The target is the bacterial HTH-type transcriptional regulator SutR.

Target sequence: MSSKSILEIFGENIQKYRKEKQISQEKLAELAGVHRTYVGMIERAEKNITLRNMEKIAKALNVEIKDLLEK

Starting nanobody (VHH), numbered sequentially along the chain: EVQLVESGGGLVQPGRSLTLSCAASGFDFSSSAMGWYRQAPGKQRELVALILGGYTNYADSVKGRFTISRDNAKNSIYLQMNSLRPEDTALYYCAKLELRLAKNFEVTVDYWGQGTQVTVSS

Predicted starting complex, target first:
């Protein structure tokens, strides 16, 4: 039985909340103050992410980090 | 200057409870990941529990018995240790953490406290 990594769970939750706010990956990157391609890479679990960048994204989505780490 | 000051350790009988406290200063506490580590005699330090925002994570050996919490107003974290066992005997350290998400949580310690001894013995 395979399970999703925590990085995959995080990326999926970012996509979920971003789509609920109806904003593009580029707009989320702008709001979070990260590079314009970063959100896409994180949503696809293609790049590891530091706590600082997790905080920036959570703040931009107006959610808590714990919301992004829950399945 | 970062300071982490643990307290609440002591000698307790098996089955009893103990609460550890850690007062933090010198950094932005509310936005930091924090944790408790322990080191038993002859063993390496191991992560016991971590807290980030409202997210918590525990070592398998303590799940259901230990609870980490934080109080941002007091710049403090706590470790409630219930149903203590002799194998919980260790020096317990408060830690300010760096956390990365990769395939798994990757945790490194920025700063350590001095430690507080917990001894569980009859």
């Amino acid at each position: 039985m395979s399970s999703k990594s925590i990085l995959e769970i995080f990326g999926e939750n970012i996509q979920k909340y971003r789509k609920e706010k109806q904003i593009s990956q580029e707009k989320l990157a702008e709001l979070a103050g990260v590079h314009r391609t970063y959100v896409g890479m994180i949503e696809r679990a293609e790049k590891n992410i530091t706590l600082r960048n997790m905080e920036k994204i959570a703040k931009a989505l107006n959610v808590e980090i714990k919301d992004l780490l829950e399945k | 200057e970062v300071q982490l000051v643990e307290s609440g350790g002591g000698l307790v009988q098996p089955g009893r409870s103990l609460t550890l406290s850690c007062a933090a200063s010198g950094f932005d506490f509310s936005s930091s990941a924090m944790g408790w580590y322990r080191q038993a005699p002859g063993k390496q330090r191991e992560l016991v529990a971590l807290i980030l925002g409202g997210y918590t994570n525990y070592a398998d050996s303590v799940k259901g018995r230990f609870t980490i919490s934080r109080d941002n107003a007091k710049n403090s974290i706590y470790l409630q240790m219930n149903s203590l066992r002799p194998e919980d005997t260790a020096l317990y350290y408060c830690a300010k953490l760096e956390l990365r998400l990769a395939k798994n949580f990757e945790v490194t310690v920025d700063y350590w406290g001095q430690g507080t001894q917990v001894t569980v013995s009859s």

Every structure and effect described here is a computed prediction, and none rests on a binding measurement.

## Candidate 1: A102G

The substitution A102G, in the nanobody's CDR3, is predicted to diminish binding relative to the starting design, which remains the reference. A102 rests against target N48, whereas the glycine variant cannot be placed on the target with confidence. Removing the methyl group may both sacrifice that contact and make the loop more flexible.

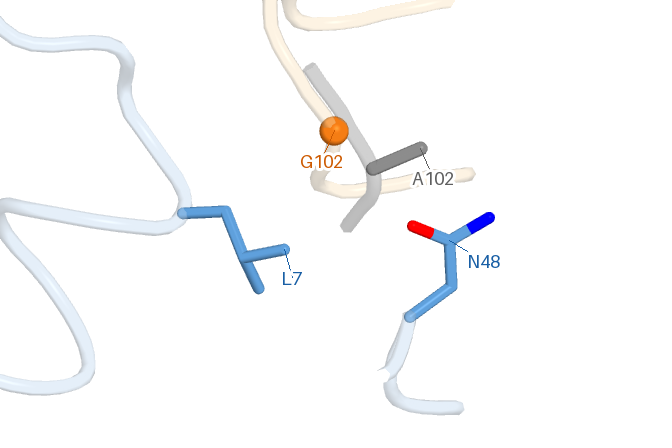
A102G beside target L7 and N48, with the old side chain in gray, the new residue in orange and target residues in blue. Here and below, any dashes link polar atoms that lie close in one sampled model; the text follows the consensus of the predictions, so the two can differ.

## Candidate 2: K103P

K103P, at the next CDR3 position, scores below the reference. The lysine only grazes target S5, I6 and L7, yet no reliable complex is obtained with proline. Since there is little contact to lose, the cause may lie in the backbone, which proline constrains and deprives of an amide hydrogen.

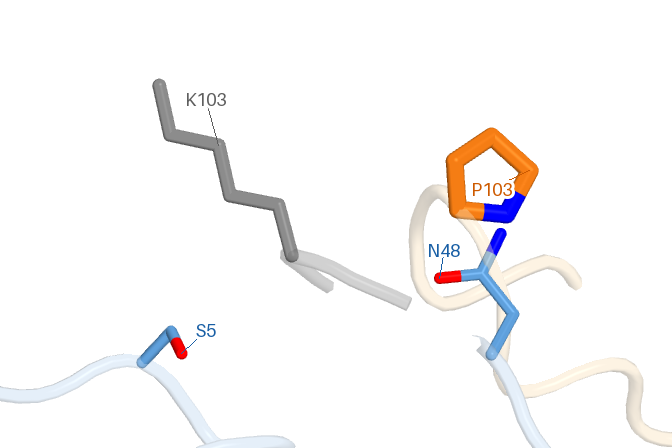
K103P laid onto the reference pose, near target S5 and N48.

## Candidate 3: S31R

In CDR1, S31R is predicted to be harmless, scoring about level with the reference, and is not carried forward. The serine makes marginal contact with target L51 and E55. Arginine forms a salt bridge with E55 but also brings its positive charge close to target R52, so attraction and repulsion may roughly cancel.

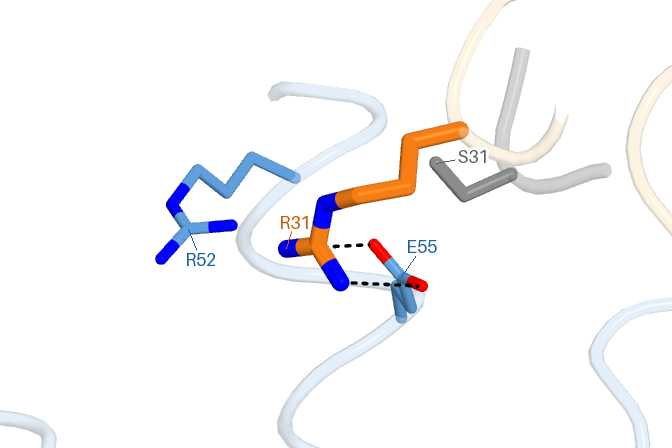
S31R with target R52 and E55.

## Candidate 4: A102Q

With A102Q in CDR3, the nanobody is predicted to bind worse. The alanine's contact with target N48 gives way to an uncertain binding mode. Glutamine could in principle hydrogen-bond to an asparagine, but its longer side chain may be hard to accommodate here.

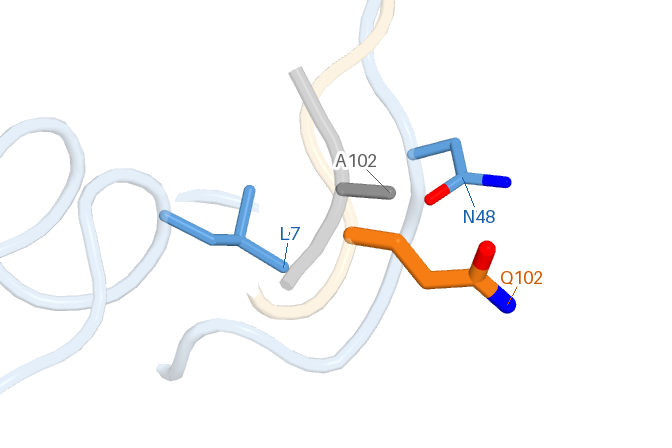
A102Q with target L7 and N48.

## Candidate 5: S31G

The CDR1 substitution S31G is predicted to be harmful. The serine's faint contacts with target L51 and E55 do little to explain this, and the variant has no dependable model. Because arginine is tolerated at the same position, the added backbone freedom of glycine is a likelier cause than a strict need for the hydroxyl.

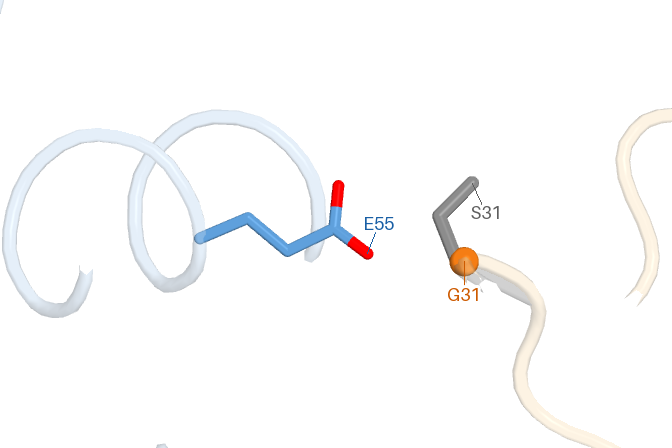
S31G laid onto the reference pose, near target E55.

## Candidate 6: A102I

A102I scores below the reference. It puts a branched hydrocarbon where the CDR3 alanine meets target N48, and the nanobody's placement becomes unclear. With glycine, glutamine and isoleucine all disfavored, the position appears to suit a side chain that is present but small.

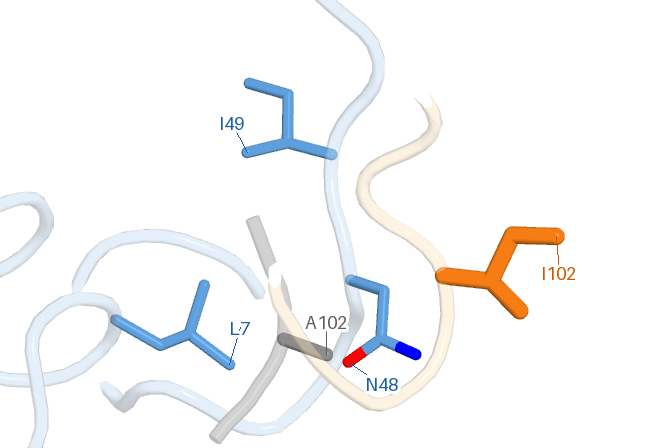
A102I laid onto the reference pose, with target L7, N48 and I49.

## Candidate 7: A33V

A33V, in CDR1, is predicted to diminish binding. The alanine just reaches target L51, and although valine offers that leucine more nonpolar surface, no well-defined complex emerges. The extra methyl groups may crowd the target or the neighboring nanobody loops.

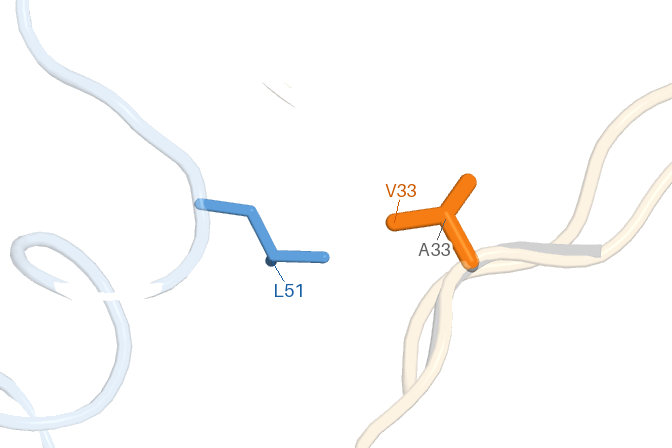
A33V laid onto the reference pose, beside target L51.

## Candidate 8: L101I

The candidate carrying L101I in CDR3 is predicted to bind worse. L101 nestles among target I6, F10, I49, M54 and L69, and its backbone hydrogen-bonds to that of I49. The isoleucine variant yields no trustworthy arrangement. The two residues match in size and are both hydrophobic, which suggests that this pocket is sensitive to where the side chain branches.

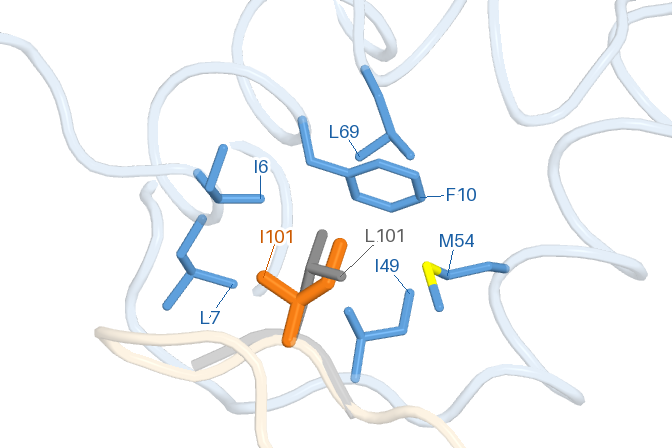
L101I among target I6, L7, F10, I49, M54 and L69.

## Candidate 9: G54N

G54N, in CDR2, is predicted to be harmful. The glycine lightly brushes target K66, while the asparagine variant is modelled too uncertainly for contacts to be assigned. The loop may need a backbone conformation that glycine adopts more easily, or may lack room for a side chain.

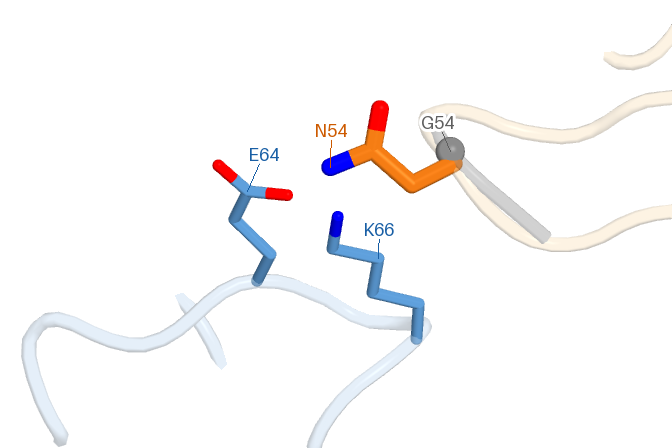
G54N laid onto the reference pose, near target E64 and K66.

## Candidate 10: L99V

L99V, in CDR3, is predicted to boost binding, and this candidate becomes the reference. Valine keeps the backbone hydrogen bond that leucine makes with target L51, and a new one appears between the backbones of nanobody K103 and target I6. Being β-branched, valine favors extended conformations, so it may help hold the loop in a shape suited to pairing with the target's main chain.

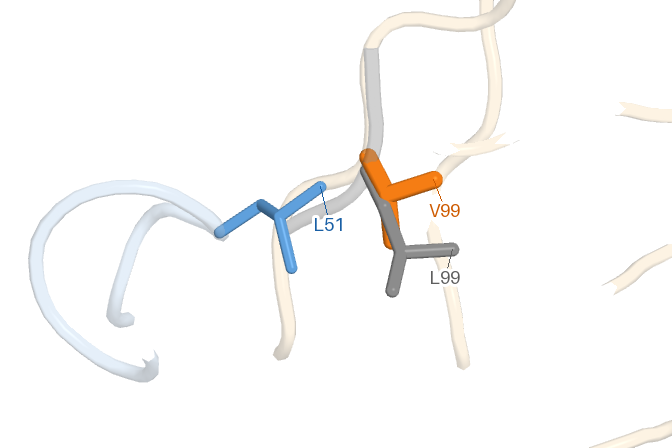
L99V beside target L51.

## Candidate 11: F105Y

Added to the L99V reference, F105Y is predicted to diminish binding sharply. This CDR3 phenylalanine lies against target I6 and L69, and with tyrosine the complex is no longer confidently modelled. The only addition is a hydroxyl, which lengthens the side chain and would probably be costly to bury against these aliphatic residues.

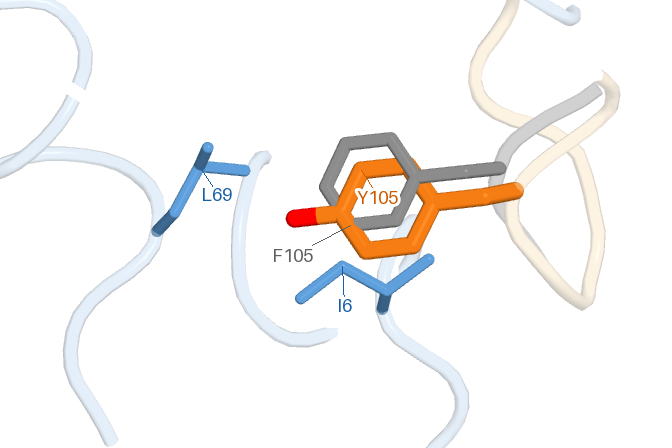
F105Y with target I6 and L69.

## Candidate 12: L101I

L101I, now in the presence of V99, scores far below the reference. Here the leucine contacts target L7 as well as I6, F10, I49, M54 and L69, and retains its backbone hydrogen bond to I49. Isoleucine again leaves the binding mode unresolved. A loss in both backgrounds strengthens the inference that the pocket is matched to the shape of leucine.

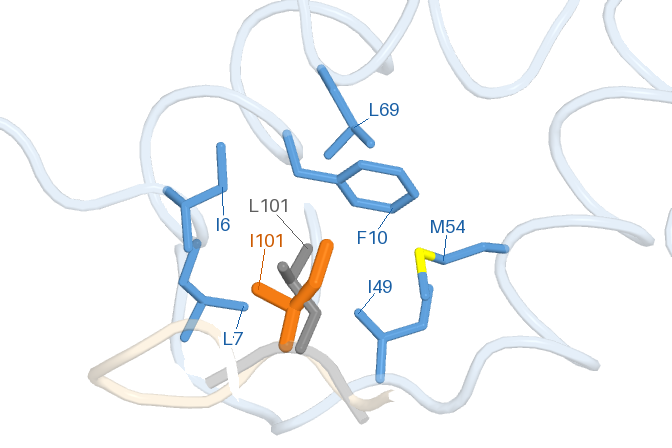
L101I in the L99V background, among target I6, L7, F10, I49, M54 and L69.

## Candidate 13: L52F

The CDR2 substitution L52F is predicted to be helpful, making L52F/L99V the reference. Before the change, the leucine leans on target L51 alone, whereas phenylalanine also reaches I65 and L69. The larger ring plausibly covers this hydrophobic helical surface more completely. The gain comes despite the loss of the backbone hydrogen bond between nanobody K103 and target I6.

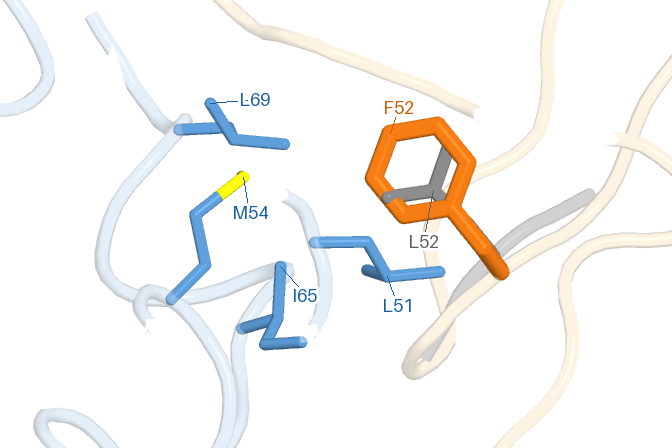
L52F with target L51, M54, I65 and L69.

## Candidate 14: V99T

With V99T in CDR3, the nanobody is predicted to bind far worse. V99 pairs through its backbone with target L51, but the threonine variant finds no convincing fit. Threonine has nearly the shape of valine, with a hydroxyl replacing a methyl group. Branching alone therefore seems insufficient, and the position probably also needs the nonpolar character that leucine and valine share.

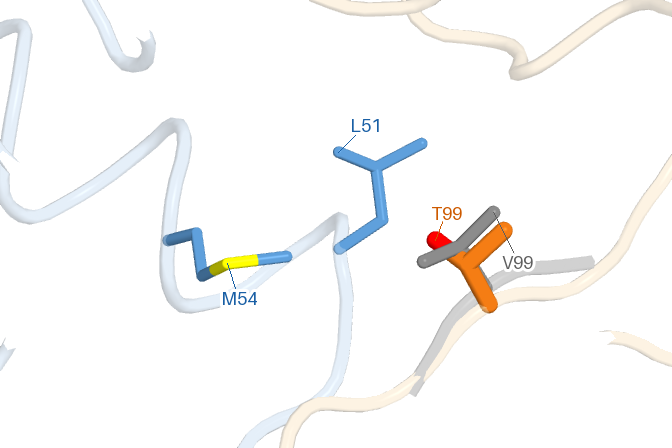
V99T with target L51 and M54.

## Candidate 15: F105I

F105I, in CDR3, scores far above the reference and is carried forward with L52F/L99V. Phenylalanine contacts target I6 and L69, while isoleucine keeps only I6, so the contacts do not explain the gain. One possibility, consistent with the tyrosine result, is that a compact aliphatic side chain lets the loop settle against the target more easily than an aromatic ring does.

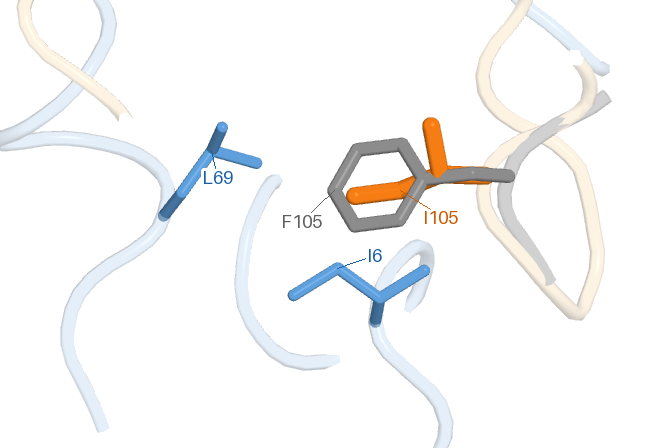
F105I with target I6 and L69.

## Candidate 16: F52I

F52I, in CDR2, is predicted to diminish binding. The ring spans target L51, I65 and L69, of which isoleucine retains only L51. The hydrogen bond from nanobody S31 to target E55 also disappears, as does the one between the backbones of nanobody G53 and target K66. A new contact between nanobody Y55 and target E70 does not compensate. Like leucine, isoleucine appears too small to cover this patch.

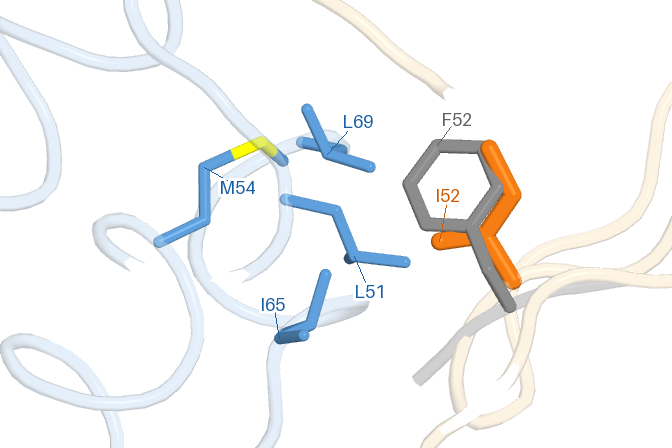
F52I with target L51, M54, I65 and L69.

## Candidate 17: K103I

The CDR3 substitution K103I scores below the reference. Lysine only skims target S5, I6 and L7, whereas isoleucine forms a backbone hydrogen bond with I6, so the contacts do not account for the loss. As proline is also disfavored, a flexible, polar side chain may be preferable at this edge of the interface.

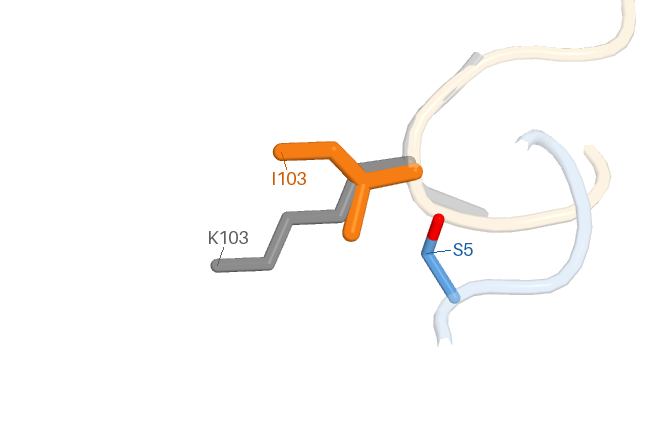
K103I near target S5.

## Candidate 18: Y55M

Y55M, in CDR2, is predicted to be very harmful and is not kept. Methionine lies against target K66 and L69 just as tyrosine does, but nanobody F52 loses contact with target I65, and nanobody R100 with target N48. The rigid aromatic ring may brace the wider interface in a way that a flexible thioether cannot.

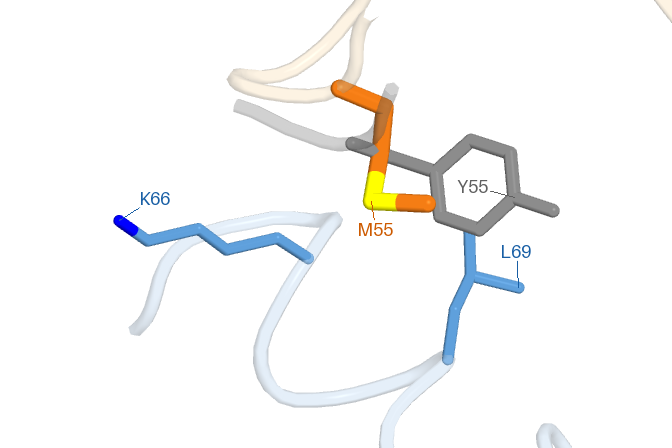
Y55M with target K66 and L69.

## The resulting design and its interface

The best design of the series is candidate 15, L52F/L99V/F105I, which is confidently modelled on the target and is predicted to bind far better than the starting nanobody.

Final sequence: EVQLVESGGGLVQPGRSLTLSCAASGFDFSSSAMGWYRQAPGKQRELVALIFGGYTNYADSVKGRFTISRDNAKNSIYLQMNSLRPEDTALYYCAKLEVRLAKNIEVTVDYWGQGTQVTVSS

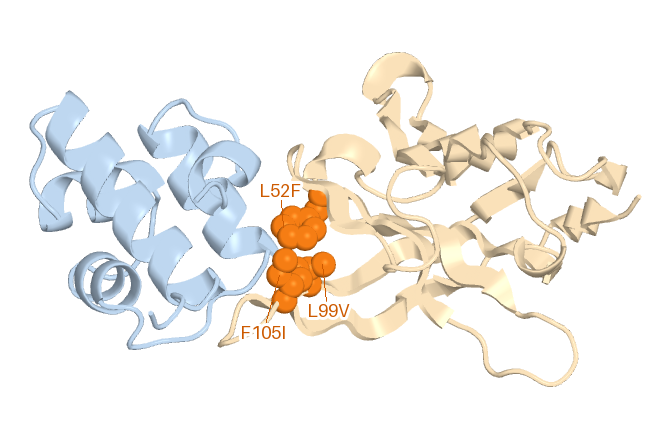
The whole final complex, with SutR in pale blue, the nanobody in pale orange and the side chains of L52F/L99V/F105I as orange spheres.

The predictions favor a binder that meets SutR's hydrophobic surface with closely fitting nonpolar side chains, held in register by backbone hydrogen bonds. In CDR3, the central residue is a leucine at 101, which sits among target I6, L7, F10, I49, M54 and L69 and pairs with the backbone of I49. Around it, the preferred residues are valine at 99, which contacts target L51 and bonds to its backbone, and isoleucine at 105, against target I6. Alanine suits position 102, where it joins R100 in contacting target N48.

In CDR2, the predictions favor aromatic rings, with F52 across target L51, I65 and L69, and Y55 against target K66 and L69. Between them, G53 bonds to the backbone of target K66, and glycine is preferred to asparagine at 54. In CDR1, S31 hydrogen-bonds to target E55, and arginine at this position offers no predicted advantage.

The changes most strongly disfavored are an added hydroxyl at nanobody position 99 or 105, isoleucine at 101 and methionine at 55. The predictions also argue against glycine at 31 or 102, extra bulk at 33 or 102, a smaller aliphatic residue at 52, and proline or isoleucine in place of K103. On this surface, side-chain shape and polarity appear to be a better guide than the mere addition of a contact.